A binder for this site on a hydrogenase maturation protease must cover greasy side chains while accommodating the charged ones beside them. Helices of the target present methionine, isoleucine and leucine among glutamate, lysine and arginine, and an adjacent loop adds valine, histidine and aspartate. Burying nonpolar surface is generally rewarding, whereas burying an unpaired charge is costly. All structures and binding outcomes described here were computed, and none was measured in an assay.

Target sequence: MSDVVIGLGNPLLGDDGVGIEVASIIEKEMPHINVKKACVGGMTLAEMVAGYKRAIIIDGIEGEGEGEVVEIDIKNLKARSMVGHDVDFATAVKILSRITKMPDIKILGIKIGKSCWKEGLSPKIKATIPKVVEKVKEILEDGHGFTG

Starting binder, a 71-residue minibinder: MTRREKIREIVDEAMESRDEQYDINYEEEVEKNGGELSPEAQEELAILNAKNMEAAKEYYVEEVLKILDRR

Computed backbone of the complex, before any changes:
């Protein structure tokens, strides 16, 4: 059983790509860690983390305080489904936990401004990335379960 | 009990705490109409909410079945 890092977002929407960029850096700097990058939610995301011991999910969240890193409650992870169903990740995890092993899950939110059609991160969000990467590495190296 | 029926029970249990979400939607419609929904509008909203809940449960069942078939 191993850890997984999931970067969520859309790189074509400016700062919404921040989770993807953090995951890419972890993948490069820690090649022994399972890393996945996607723009999904709900049951699809729940299946992606199934079977791992611990999962760290990294996502940009729109709001005041650009560059702040906060822990997101699992029930508040925003929808990213493309099929129009309101599929809640927390409910999906609850369902799958009756069927297969589900990890301890930590969700790190990076506060961003409004998305726009642009490749690349704003300078402000780009400047936050080293701190987020170090936080992820610290969590992975600690070896403890996640705080609830 | 069939595999599908077992999975439906799991989905039903997991979604039991989600009934409040449909109640919130009902309250939003009442506020939108100034708190004066006719008995007929209330009935129609209740039918729509039940249909939406059933569709969501069927969707989750199908997704779980796909996951099991891949394993």
């Amino acid at each position: 059983m191993s850890d997984v890092v999931i970067g969520l977002g859309n790189p074509l929407l400016g700062d919404d790509g921040v989770g993807i960029e953090v995951a890419s850096i972890i993948e490069k700097e820690m090649p022994h860690i399972n890393v996945k990058k996607a723009c999904v939610g709900g049951m699809t995301l729940a299946e992606m983390v199934a079977g791992y011991k611990r999962a760290i999910i990294i996502d940009g969240i729109e709001g005041e305080g650009e560059g702040e890193v906060v822990e997101i409650d699992i029930k508040n992870l925003k929808a990213r489904s493309m099929v129009g169903h309101d599929v809640d990740f927390a409910t999906a995890v609850k369902i799958l936990s009756r069927i297969t092993k589900m990890p301890d899950i930590k969700i790190l939110g990076i506060k961003i401004g409004k998305s726009c059609w642009k490749e690349g991160l704003s300078p402000k969000i780009k400047a936050t990335i080293p701190k987020v990467v170090e936080k992820v590495k610290e969590i992975l190296e600690d070896g403890h379960g996640f705080t609830g | 009990m069939t595999r599908r029926e077992k999975i439906r029970e799991i989905v039903d249990e997991a979604m039991e705490s989600r009934d409040e979400q449909y109640d919130i939607n009902y309250e939003e419609e009442v506020e939108k109409n100034g708190g004066e929904l006719s008995p007929e509008a209330q009935e129609e909203l209740a039918i729509l909410n039940a249909k939406n809940m059933e569709a969501a449960k069927e969707y989750y069942v199908e997704e779980v079945l796909k996951i099991l078939d891949r394993r």

The binder's first helix lay against target K94, I95 and R98. Its third helix reached target M43, E47, L96, I99 and the loop from H85 to V87, while binder R18, in the second helix, paired with target D88. The starting design was the first running best, and each variant was built from and compared with the running best of the moment. All replacements were in the binder.

## Variant 1: Y60V

Binder Y60, in the third helix, hydrogen-bonded to the backbone of target D86 and rested against V87. With valine there, predicted binding was about the same, and the starting design stayed. V60 met target M43, V87 and I95, while neighboring contacts shifted. Nonpolar packing may have offset the lost hydrogen bond.

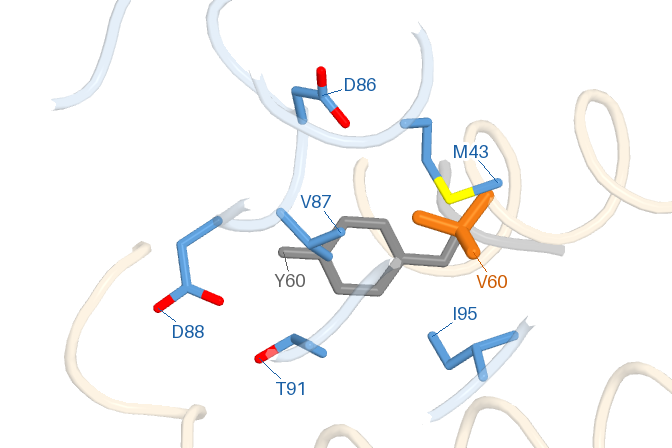
Y60V near target M43, D86, V87 and I95, with the old side chain gray, the new one orange and target residues blue. Only one of the repeated predictions is pictured each time, with dashes for its possible hydrogen bonds; some don't hold up in repeat predictions, and the text doesn't count them.

## Variant 2: V11Y+E13D+V64W+L68T

Binder V11 touched target I95, E13 formed a salt bridge with R98, and both V64 and L68 contacted I99. The calculation disfavored this variant and could not place it reliably on the target. Large aromatic rings at 11 and 64 may have crowded the interface, but no single replacement could be blamed.

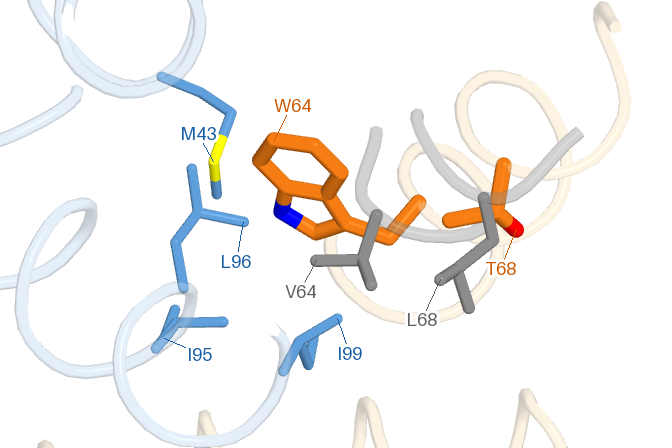
V64W and L68T laid onto the earlier design's pose, near target M43, I95, L96 and I99.

## Variant 3: R18F+K32R+G35K+A55E

Binder R18 made the salt bridge to target D88, whereas K32, the loop residue G35 and A55 had no lasting target contact. Predicted affinity decreased, and the binding mode became uncertain. Phenylalanine cannot pair with aspartate, and losing a loop glycine can strain a turn, so either might have contributed.

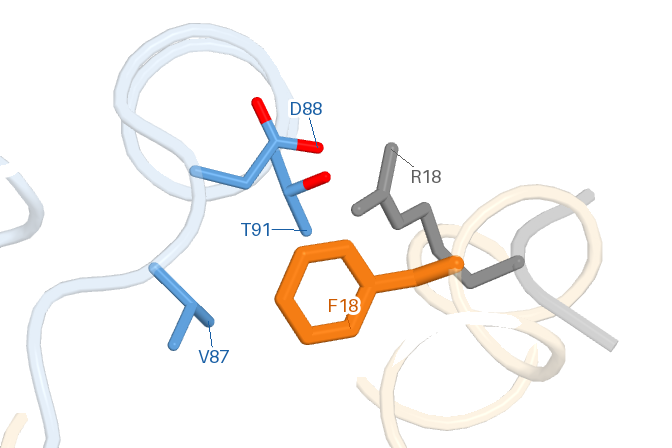
R18F with target V87, D88 and T91.

## Variant 4: I10Y+R18N+Q21N+R71S

Binder I10 lay against target I95 and R98, and R18 paired with D88. Q21 only grazed target D86, as the terminal R71 did A50 and T100. This variant was expected to be a weaker binder, and no dependable complex emerged. The bulk of Y10 or the missing arginine at 18 could have been responsible.

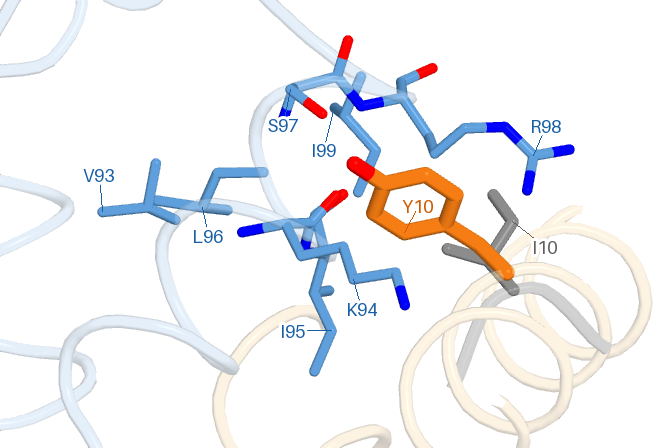
I10Y laid onto the earlier design's pose, near target K94, I95, R98 and I99.

## Variant 5: E13W+A55E

Binder E13, in the first helix, was paired with target R98, and A55, in the third, made no steady contact. The pair was predicted to boost binding and became the running best. W13 lay against target K94 and R98, and binder R18 gained a hydrogen bond to target T91. Lysine and arginine have long hydrocarbon stems and cationic tips, both of which suit an indole ring. Since E55 had no steady partner, tryptophan was the likelier contributor, although it was not tested alone.

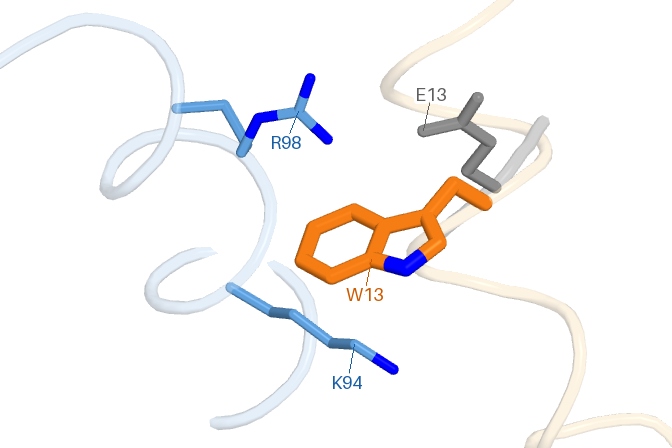
E13W with target K94 and R98.

## Variant 6: Y60A

Binder Y60 still contacted target D86 and V87 and hydrogen-bonded to the D86 backbone. With alanine, predicted affinity increased, and this replacement was carried forward. A60 only brushed target M43, V87 and I95, but binder M15 now reached V87 and Y59 reached D86. A very small side chain may have let its neighbors settle against the loop. Valine, neutral in the earlier background, perhaps freed too little room.

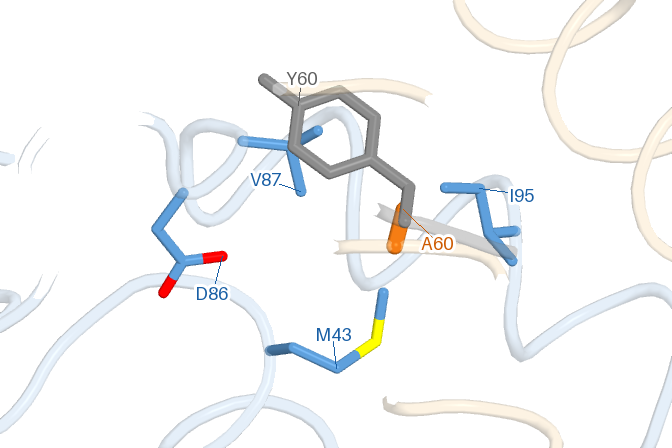
Y60A with target M43, D86, V87 and I95.

## Variant 7: W13Y+A14W+Y59N+E63I

Binder W13 contacted target K94 and R98, and A14 sat against K94 and I95. Y59 covered target V83, H85 and D86, and E63 touched M43. Predicted binding was much weaker, with no trustworthy placement of the binder. Tryptophan may not have fitted the space of an alanine, and asparagine offered far less surface than Y59, but these effects were not separated.

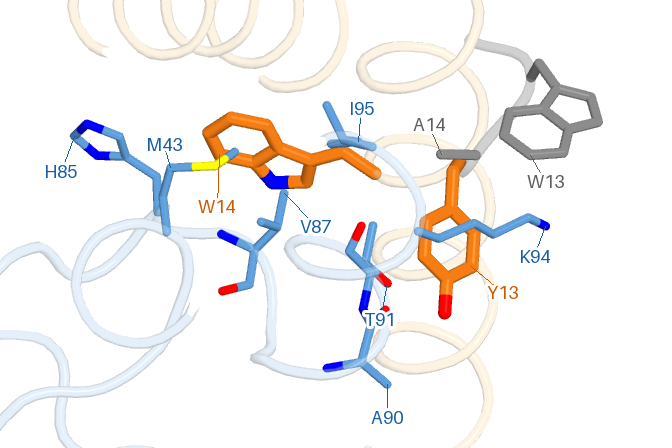
A14W and W13Y laid onto the earlier design's pose, near target T91, K94 and I95.

## Variant 8: A14D+A56V

The methyl group of binder A14 met target K94 and I95, while A56 lightly touched H85 and V87. The calculation strongly disfavored the pair and left the complex ill defined. Aspartate probably pressed a charge against nonpolar I95, despite the nearby lysine, and valine may have crowded the target loop.

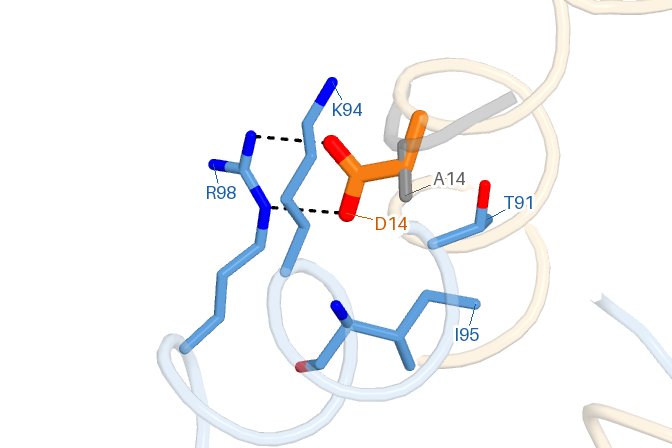
A14D with target T91, K94, I95 and R98.

## Variant 9: E16P+V64T

Binder E16, in the loop after the first helix, had no steady partner, and V64 contacted target I99. Predicted binding was stronger, making this the running best. P16 grazed target T91, and T64 made only light contact with M43, I95, L96 and I99. These contacts did not explain the gain. Proline may have stiffened the loop, but neither replacement was isolated.

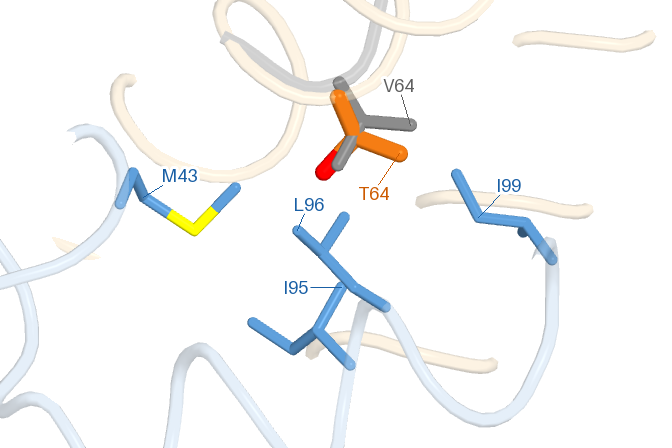
V64T with target M43, I95, L96 and I99.

## Variant 10: A46S+A60Y+E63K+T64V

In the third helix, binder A46 made no steady contact and E63 touched target M43. A60 and T64 skimmed the nonpolar surface around target M43 and I95. Predicted affinity decreased sharply. Y60 hydrogen-bonded to the backbone of target H85, D86 and V87, V64 regained I99, and K63 kept M43. However, binder Y59 lost target D86, and I67 lost L96. The restored tyrosine may have displaced its neighbors, consistent with variant 6, though other replacements came with it. Added hydrogen bonds did not guarantee a better prediction.

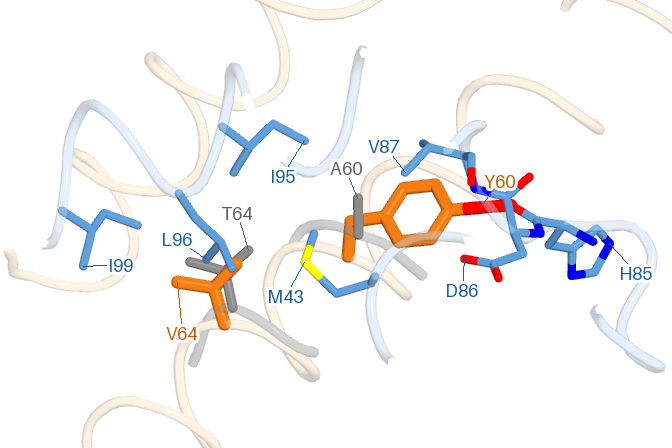
A60Y and T64V with target M43, H85, D86, V87 and I99.

## Variant 11: I10V+Y59E+E63D+R70G

Binder I10 touched target I95 and R98, and Y59 spanned M43, V83, H85 and D86. E63 contacted target M43, and R70 paired with E47. Together, the replacements were predicted to diminish binding greatly. V10 kept its partners, but E59 hardly reached the loop and G70 lost the salt bridge. D63 still touched M43 but lay close to the like charge of target D86. Lost packing, lost pairing and repulsion could all have contributed.

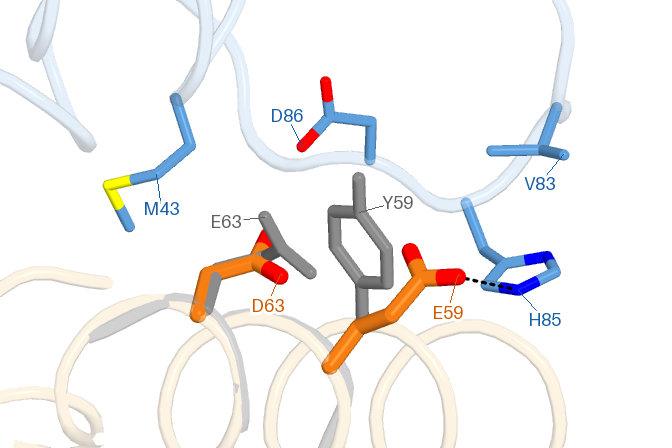
Y59E and E63D with target M43, V83, H85 and D86.

## Variant 12: V11W+I67V

Binder V11 rested on target I95, and I67 on E47 and L96. The result was expected to be a far weaker binder, and its position on the target was unresolved. Tryptophan plausibly overfilled one spot, while the shorter valine may have underfilled the other.

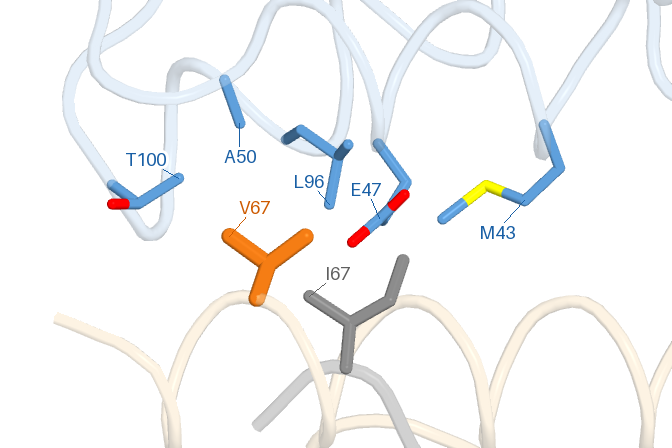
I67V with target M43, E47, A50, L96 and T100.

## Variant 13: V11F+A14W

Binder V11 and A14, about a helical turn apart, both contacted target I95, and A14 also met K94. Predicted binding was again much weaker, without a reliable docking arrangement. The rings probably held the two helices apart, which suggested that nonpolar character was not enough without the right size.

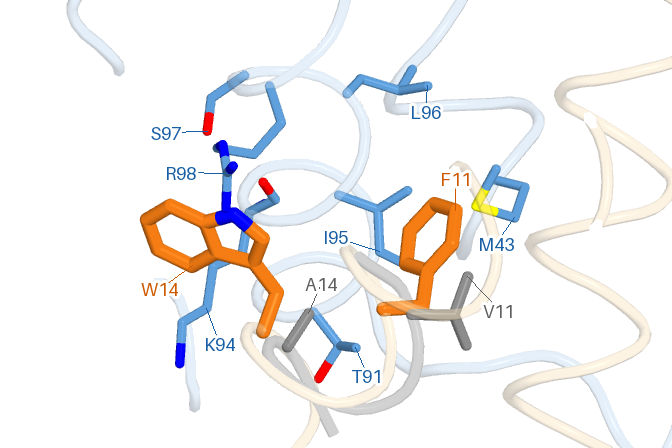
A14W and V11F laid onto the earlier design's pose, near target T91, K94, I95 and R98.

## Variant 14: A14N+L68I

Binder A14 lay against target K94 and I95, and L68 against I99. This pair was heavily disfavored by the calculation. I68 retained I99, but N14 touched only K94, and binder W13 lost both K94 and R98. The larger, polar asparagine probably shifted the first helix and took the tryptophan with it.

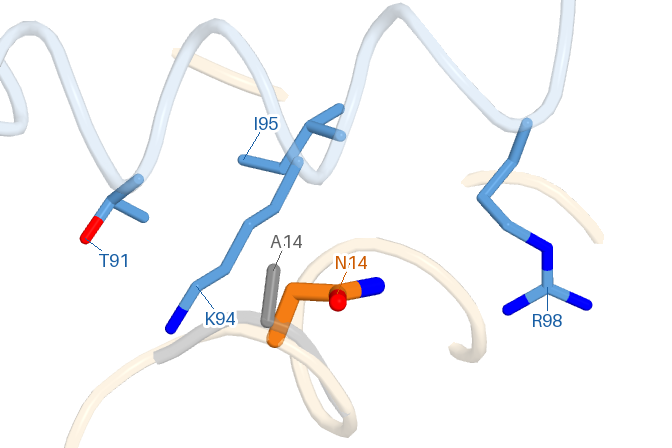
A14N with target T91, K94, I95 and R98.

## Variant 15: D12E+E27D+K32R+N49T

Binder D12, E27, K32 and N49 were spread over all three helices, and none steadily touched the target. Predicted affinity increased, and the variant became the running best. The new residues also lacked steady target contacts, so the interface offered no explanation. A subtle effect on the binder's own fold was possible.

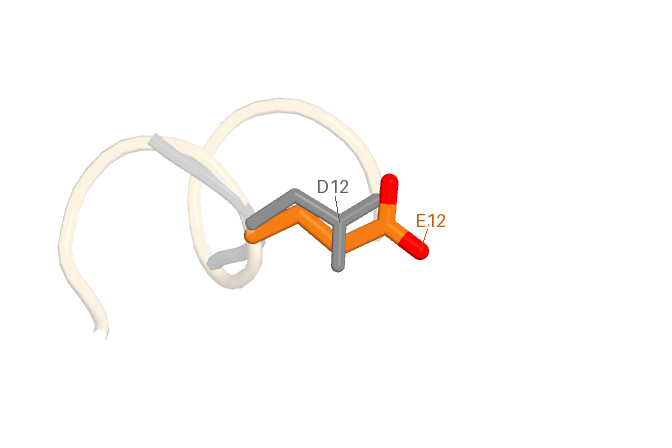
D12E, with no target residue close enough to be drawn.

## Variant 16: A14L+E63D

Binder A14 contacted target K94 and I95, and E63 contacted M43. The replacements were predicted to diminish binding severely, and no convincing complex formed. Leucine was probably too large, in keeping with every other variant that enlarged position 14, although none changed it alone. D63 may also have repelled target D86.

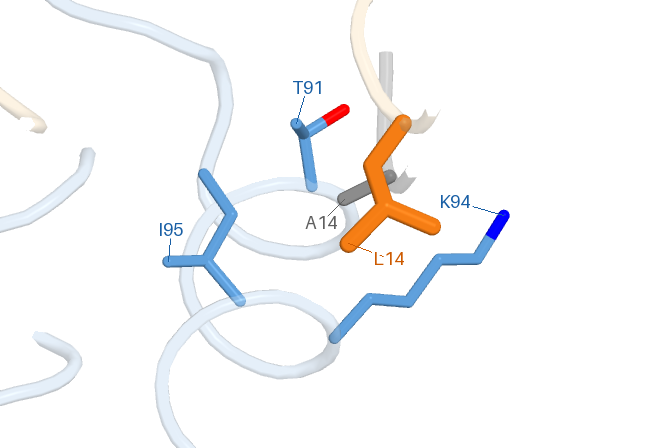
A14L with target T91, K94 and I95.

## The resulting design

The best design overall was variant 15, carrying D12E+E13W+E16P+E27D+K32R+N49T+A55E+Y60A+V64T. Its predicted binding was far stronger than that of the start, and its interface was modelled with confidence.

Final sequence: MTRREKIREIVEWAMPSRDEQYDINYDEEVERNGGELSPEAQEELAILTAKNMEEAKEYAVEETLKILDRR

In this model, binder E55 touched target H85, and A56 made a backbone-to-backbone hydrogen bond with that histidine. Binder R71 hydrogen-bonded to target T100, while R18 was no longer among the main contacts.

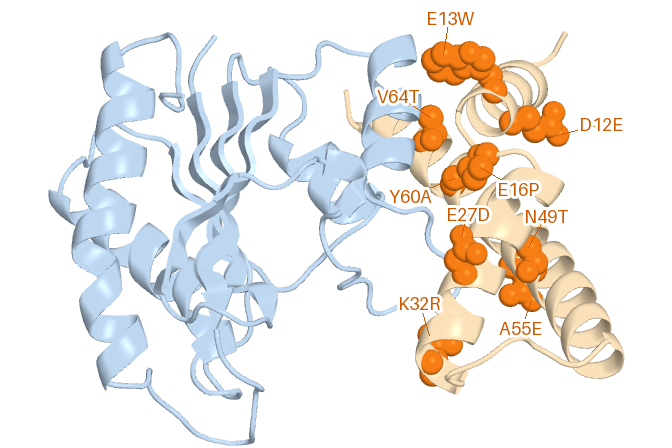
The whole final complex, with the target pale blue, the binder pale orange and side chains that differ from the start as orange spheres.

## What the target wants

On the binder's first helix, the predictions favored compact nonpolar residues against target I95: I10, V11 and especially the small A14. They favored tryptophan at 13, over target K94 and R98, with binder M15 reaching target V87.

On the third helix, they favored an aromatic Y59 across target M43, V83, H85 and D86, with a small alanine beside it at 60. The preferred design had a modest threonine at 64, aliphatic I67 and L68 against target L96 and I99, and a positive R70 paired with target E47.

The calculations disfavored variants with aromatic rings at binder positions 10, 11 or 64, anything larger than alanine at 14, a short polar or acidic residue at 59, or aspartate at 63 near target D86. Most of these preferences were inferred from combined replacements, and only Y60A improved the prediction when tested alone.